How does a protein grip a surface where greasy side chains lie right beside charged ones? Covering isoleucine and leucine releases water and pays off, but covering a glutamate carries a cost unless something replaces its lost hydrogen bonds. That was the problem posed by a site on an (S)-ureidoglycine aminohydrolase cupin domain-containing protein from Aureimonas, and the binder was a nanobody of 126 residues. None of these designs was made or tested, so every structure and binding effect here is a prediction.

Target sequence: MTMPIFNISDDIDLTPAMPAQGREGGSYRRQIWQDSTENGTIIAVWKAESGIYNYPGRDLEETFVVVEGEAIYSQADETPVTIGPGTIVSIAKGVPSRLEILSPFRKLATVIPKP

Starting nanobody: QVQLQESGGGLVQAGGSLRLSCAASGSLSGLFRMGWYRQAPGKEREFVAGIFSDGRTFYADSVKGRFTISRDNAKNTVYLQMNSLKPEDTAVYYCAVVRKLGRVPGTGVYRVYYYWGQGTQVTVSS

Co-folded model of the target and the binder:
């Protein structure tokens, strides 16, 4: 058995940039691990350049930690805050959010698409 | 609070250039970033270019290599030099100031506040 090992700063295995919801242009993503098919839990590295990402309320839960870069972040109508390396954000099902990426940005996210 | 005075918009032929200015005044403590956003009819407002108070600059992919943001720190004025303009650049361009104010207790993060200009129209004809 080989242990899957990944350096979060490594770009070599990221998928090509794809259009991102809420803006033109794209983001890079690598799915590191997916759990059993019954809940479909995903752990992924997400990378993006500067821009605004508007997310509607989604039928999923997400928790992420910022690894690199700076952003302005808000959920629903709450006052936006700065986030940066080490910040942990938890997003409940159905909650809209806004992420404005201010500098080259990287997060590690856990996503549960059918909680 | 914060007052933003924009200038420099107008009508220009494709391939031409325009220079936008935005002068900020009023309560500028905690100034974190100044920048330009744009909104075309029927589309969401999108980021164009920004400059942090420390001088770092960042651009949307669609404008890299064509647009340059700069700042005169003494005048709290930001400029957007727009070259090689395309019809797709047609939009209302908004100046924005972001202030970082108010630490959120127990979190290590800061609240931010956006201040917007009234916008200036840029129209690029083919």
């Amino acid at each position: 058995m080989t242990m899957p090992i990944f350096n979060i700063s490594d770009d070599i295995d990221l998928t090509p940039a794809m259009p991102a919801q809420g803006r033109e242009g794209g983001s890079y993503r690598r799915q590191i691990w997916q759990d059993s098919t019954e809940n479909g839990t995903i752990i992924a590295v997400w990378k993006a350049e500067s821009g605004i990402y508007n997310y509607p309320g989604r039928d999923l839960e997400e928790t992420f930690v910022v690894v690199e870069g700076e952003a302005i972040y808000s959920q629903a109508d709450e006052t936006p805050v700065t986030i940066g390396p080490g910040t942990i954000v938890s997003i409940a099902k159905g909650v809209p959010s806004r992420l404005e990426i201010l500098s080259p940005f990287r997060k590690l996210a856990t996503v549960i698409p059918k909680p | 609070q914060v007052q933003l005075q924009e200038s420099g918009g107008g009508l220009v032929q494709a391939g031409g250039s325009l220079r936008l200015s935005c002068a900020a005044s009023g309560s500028l403590s905690g100034l974190f970033r100044m920048g330009w956003y744009r909104q075309a009819p029927g589309k969401e407002r999108e980021f164009v270019a920004g400059i942090f108070s420390d001088g770092r600059t960042f651009y949307a992919d669609s404008v890299k290599g064509r647009f340059t943001i700069s700042r005169d720190n003494a005048k709290n004025t930001v400029y957007l030099q727009m070259n090689s303009l395309k019809p797709e650049d047609t939009a209302v361009y908004y100046c924005a100031v972001v202030r970082k104010l108010g630490r959120v207790p127990g979190t290590g993060v800061y609240r931010v506040y956006y201040y917007w200009g009234q916008g200036t129209q840029v129209t690029v004809s083919s």

Residues are numbered sequentially along each chain, without an antibody numbering scheme. In the starting model, the nanobody's CDR3 loop ran along target residues Thr79 to Thr82 and covered Ile72. CDR1 and CDR2 gathered around the target's Leu102 and formed salt bridges with Glu100 and Glu70, while framework aromatics rested on the stretch from Ser50 to Ile52. Each mutant was built on the best design so far, the baseline, and compared with it.

The first mutant carried Phe52Ile in CDR2, and the modelled interface deteriorated. The phenylalanine had packed against the target's Leu102, whereas isoleucine only grazed Glu70, and the nanobody's Phe58 also lost touch with target Pro104. The shorter, branched side chain probably could not reach the surface that the ring had covered.

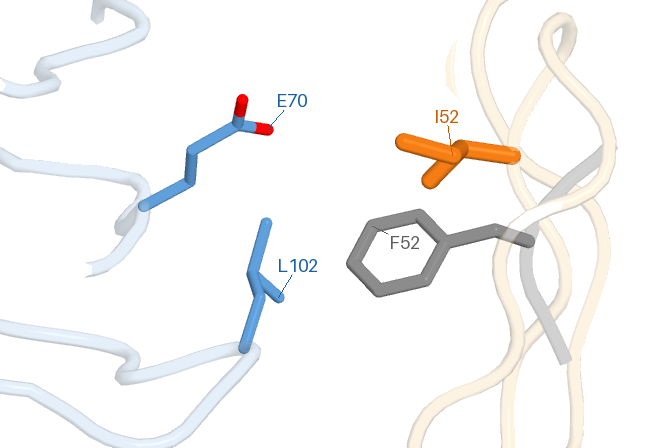
Phe52Ile near target Glu70 and Leu102, with the old side chain in gray, the new one in orange and target residues in blue. Only one of the repeated predictions is pictured each time, with dashes for its possible hydrogen bonds; some don't hold up in repeat predictions, and the text doesn't count them.

Val109Leu, in CDR3, left the modelled interface about as it was. Valine had sat against the target's Val81 and Thr82, while leucine brushed those residues along with Ile83 and Thr87. A wider but lighter touch apparently came out even, and valine stayed.

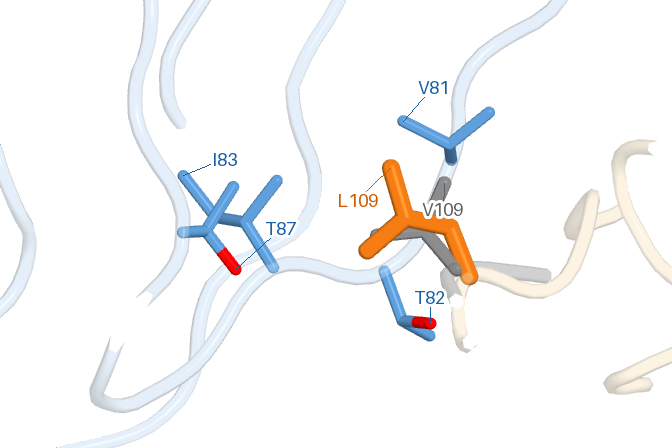
Val109Leu beside target Val81, Thr82, Ile83 and Thr87.

With Phe58Ser in CDR2, the modelled interface improved. The ring had lain across the target's Leu102, Ser103 and Pro104, and serine traded that packing for a hydrogen bond to the backbone of Leu102. Loops often leave backbone groups exposed, and a small hydroxyl may have suited this one better than a bulky cover did. This mutant became the baseline.

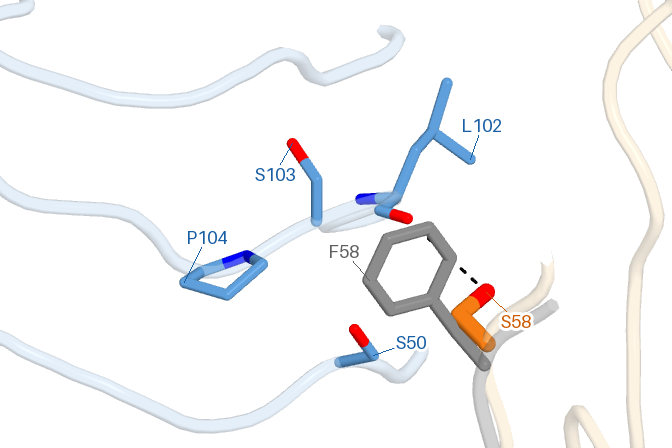
Phe58Ser with target Ser50, Leu102, Ser103 and Pro104.

Val112Glu, in CDR3, made the modelled interface deteriorate sharply. Valine had packed against the target's Ile72 and Pro80 while its backbone hydrogen-bonded to that of Pro80. The mutant had no reliable predicted pose, plausibly because a carboxylate would have to give up water among these nonpolar neighbours.

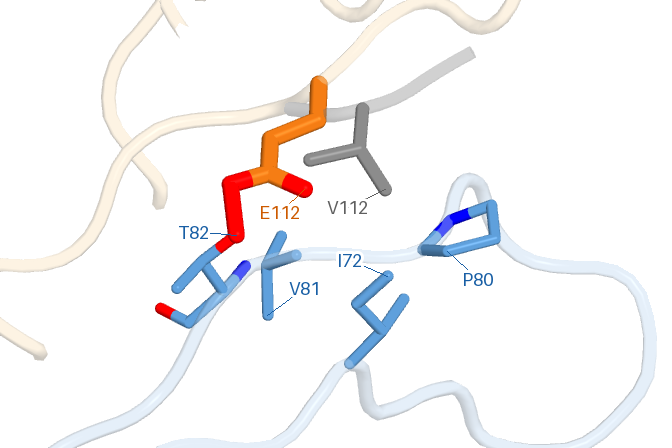
Val112Glu among target Ile72, Pro80, Val81 and Thr82.

The milder Val112Ile also caused the modelled interface to deteriorate, though less severely. Isoleucine preserved valine's contacts and added packing against the target's Val81 and Thr82, so the contacts alone did not explain the loss. Perhaps the extra carbon crowded a spot where the two backbones came close.

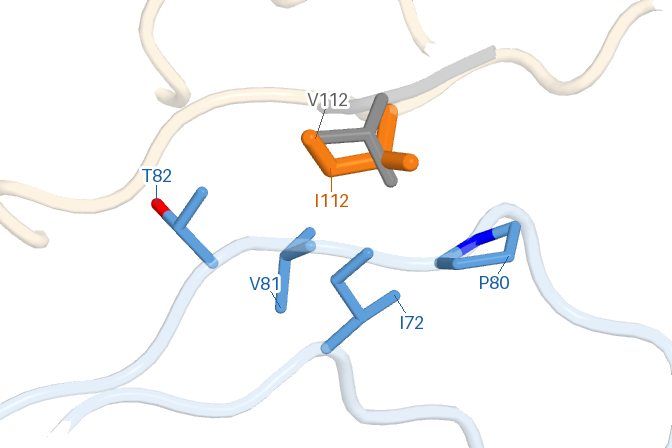
Val112Ile among target Ile72, Pro80, Val81 and Thr82.

Tyr110Phe, nearby in CDR3, made no real difference to the modelled interface. Both residues used their backbone to hydrogen-bond with the target's Thr82, so the tyrosine hydroxyl appeared dispensable. The baseline kept its tyrosine.

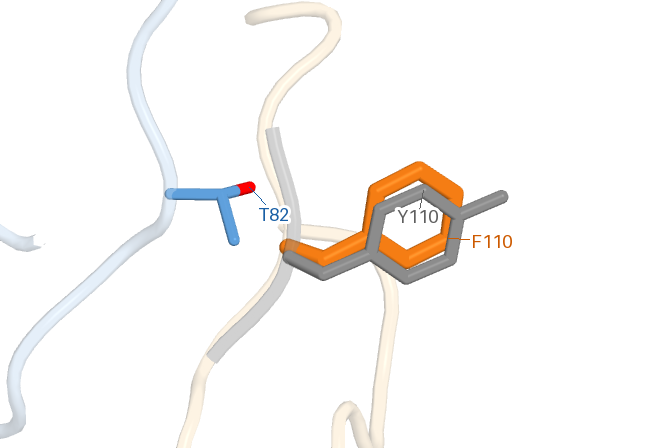
Tyr110Phe next to target Thr82.

After Val98Ile, at the base of CDR3, the modelled interface held steady. Valine only skimmed the target's Ile72 in this baseline, and isoleucine packed against it properly. The closer fit brought no clear predicted benefit and was not carried forward.

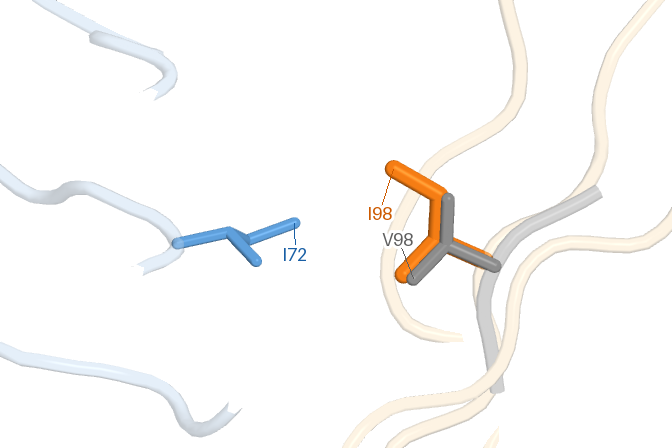
Val98Ile facing target Ile72.

The next mutant combined Phe32Tyr and Arg33Phe in CDR1, and the modelled interface improved. Tyr32 retained the old ring's packing on the target's Thr82 and Leu102, added Ile72, and hydrogen-bonded to Glu70. Phe33 stayed against Leu102 as arginine had, but gave up the salt bridge with Glu100.

Elsewhere, the nanobody's Phe52 gained packing on target Ser103, and its Ser58 gained a hydrogen bond to target Ser50. Its Val112 lost contact with Ile72, and its Tyr113 with Thr79. Tyrosine seemed well matched to a spot with both nonpolar surface and an acid, and phenylalanine to a leucine neighbour, but neither substitution was tried alone, so the credit belonged to the pair. Both entered the baseline.

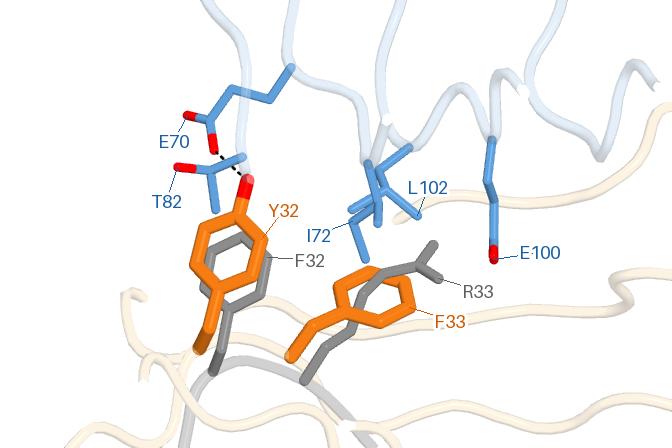
Phe32Tyr and Arg33Phe with target Glu70, Ile72, Thr82, Glu100 and Leu102.

Leu101Ile, in CDR3, left the modelled interface essentially unchanged. Neither side chain made lasting contact with the target, and leucine was retained.

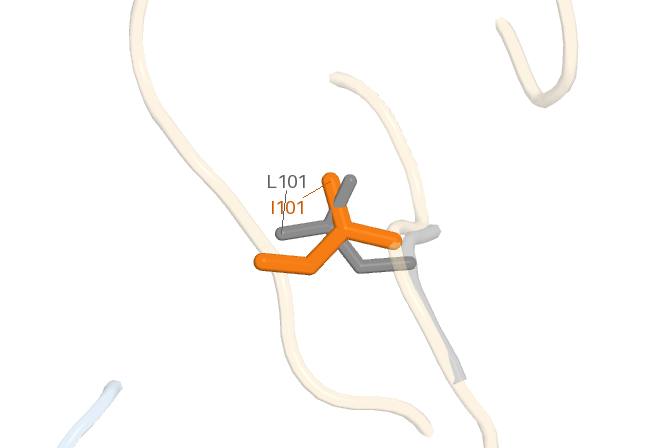
Leu101Ile, with no target residue close enough to be drawn.

When Leu101Ile was paired with Arg111Leu, also in CDR3, the modelled interface deteriorated badly. Arg111 had packed against the target's Thr79, and the mutant could not be placed with confidence. Since Leu101Ile had been harmless alone, suspicion fell on the loss of the arginine.

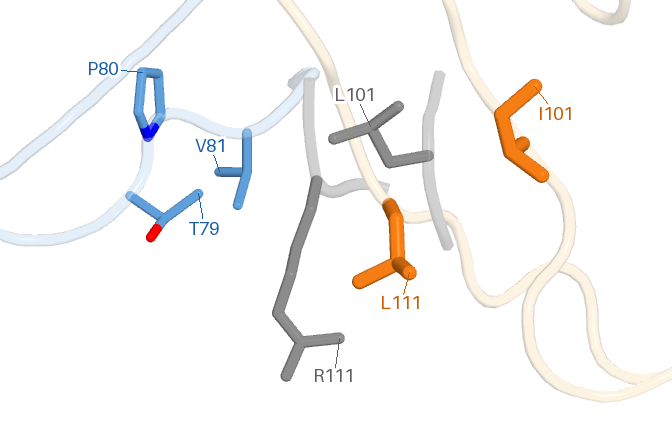
Arg111Leu and Leu101Ile laid onto the earlier design's pose, with target Thr79, Pro80 and Val81.

Arg56Pro in CDR2 together with Tyr114Thr in CDR3 brought a steep deterioration of the modelled interface. Arg56 had formed a salt bridge with the target's Glu70. Tyr114 had packed on target Ile72 and Glu100 and hydrogen-bonded to target Arg98 and Glu100. Proline offered no charge and threonine far less reach, and no dependable pose emerged, but either substitution or both could have been responsible.

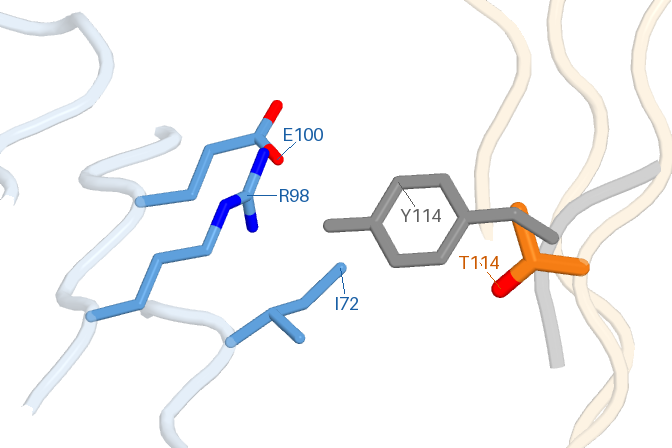
Tyr114Thr laid onto the earlier design's pose, with target Ile72, Arg98 and Glu100.

Arg111Leu by itself was enough for the modelled interface to deteriorate greatly, again leaving no trustworthy pose. This isolated it as sufficient to cause the damage seen with Leu101Ile. Arginine's packing on the target's Thr79 seemed too modest to explain so much, although its length or charge may have helped the loop keep its shape.

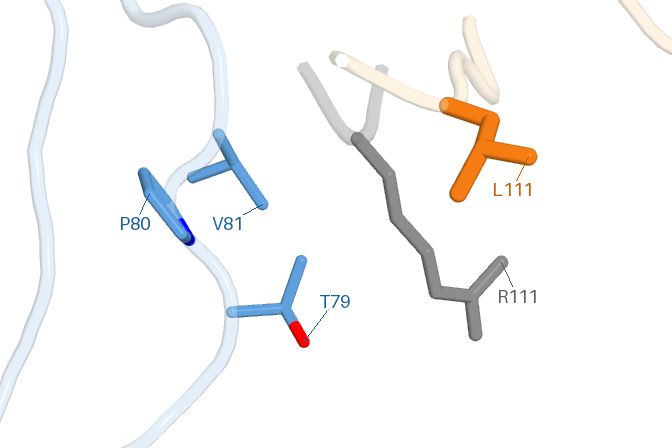
Arg111Leu laid onto the earlier design's pose, with target Thr79, Pro80 and Val81.

With Tyr110Leu, the modelled interface deteriorated dramatically. Leucine could in principle have made the same backbone hydrogen bonds to the target's Thr82, yet the mutant found no convincing position. Because phenylalanine had been tolerated here, the aromatic ring may have been supporting the CDR3 conformation that presented this backbone.

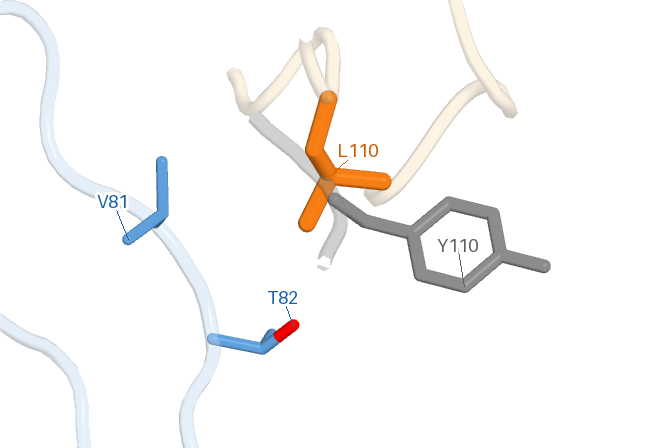
Tyr110Leu laid onto the earlier design's pose, with target Val81 and Thr82.

Ser29Asp, in CDR1, had no appreciable effect on the modelled interface. Neither residue consistently touched the target, so the added charge presumably faced water. Serine remained.

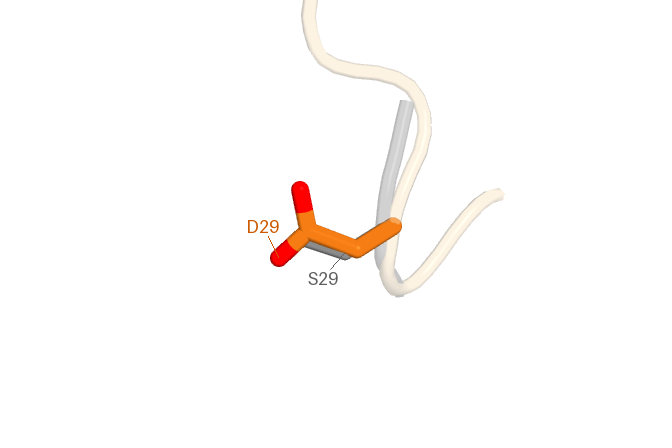
Ser29Asp, with no target residue near enough to be shown.

Val112Arg led to a severe deterioration of the modelled interface. In this baseline, valine still packed on the target's Pro80 and bonded to its backbone, whereas the mutant's placement was uncertain. With glutamate, isoleucine and arginine all faring worse, the likeliest reading was a tight spot that disliked extra bulk and especially charge.

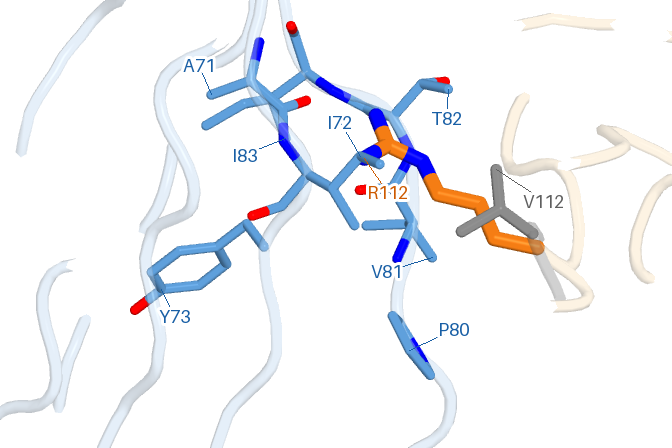
Val112Arg laid onto the earlier design's pose, with target Ala71 to Tyr73 and Pro80 to Ile83.

Under Arg56Leu and Tyr114Arg together, the modelled interface deteriorated heavily and no credible pose remained. Leucine could not supply the salt bridge to the target's Glu70. Arginine might have paired with target Glu100, but it lacked the ring that covered Ile72 and would have brought positive charge near target Arg98. The blame could not be divided between the two.

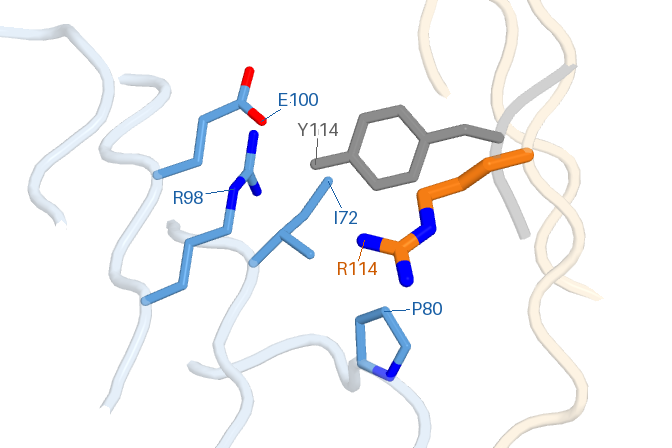
Tyr114Arg laid onto the earlier design's pose, with target Ile72, Pro80, Arg98 and Glu100.

The best design overall therefore carried Phe32Tyr, Arg33Phe and Phe58Ser. Its modelled interface was greatly improved over the start, though predicted with only moderate confidence.

Final nanobody: QVQLQESGGGLVQAGGSLRLSCAASGSLSGLYFMGWYRQAPGKEREFVAGIFSDGRTSYADSVKGRFTISRDNAKNTVYLQMNSLKPEDTAVYYCAVVRKLGRVPGTGVYRVYYYWGQGTQVTVSS

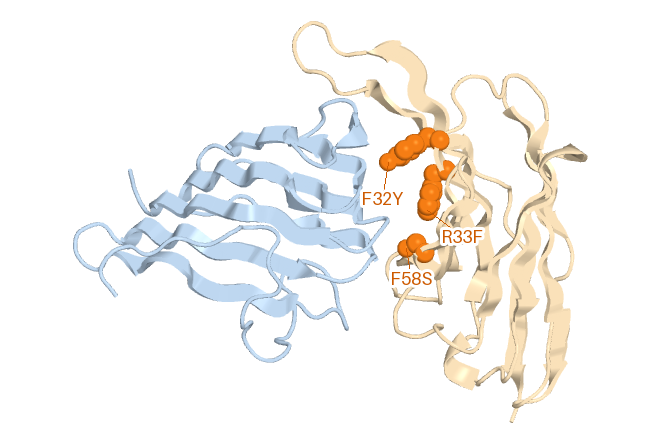
The whole final complex, with the target in pale blue, the nanobody in pale orange and the side chains that differ from the start as orange spheres.

For this target, the predictions favored aromatic rings around its Leu102 and Ile72, with polar partners for the neighbouring acids. On the nanobody, that meant Phe52 and the Tyr32 and Phe33 pair around Leu102, plus a small hydroxyl at position 58 to meet the target's loop backbone. Tyr32 and Arg56 engaged target Glu70, while Tyr37 and Tyr114 hydrogen-bonded to target Glu100. Position 37 was never varied, and 56 and 114 only together, so their individual worth stayed uncertain.

Along the target's Thr79 to Thr82, the predictions favored backbone hydrogen bonds from a CDR3 with an aromatic residue at 110, arginine at 111 and a compact valine at 112. They disfavored leucine at 110 or 111, added bulk or charge at 112, isoleucine in place of the ring at 52, and replacing Arg56 and Tyr114 together. Modest changes at nanobody positions 29, 98, 101 and 109 were tolerated but offered no predicted gain.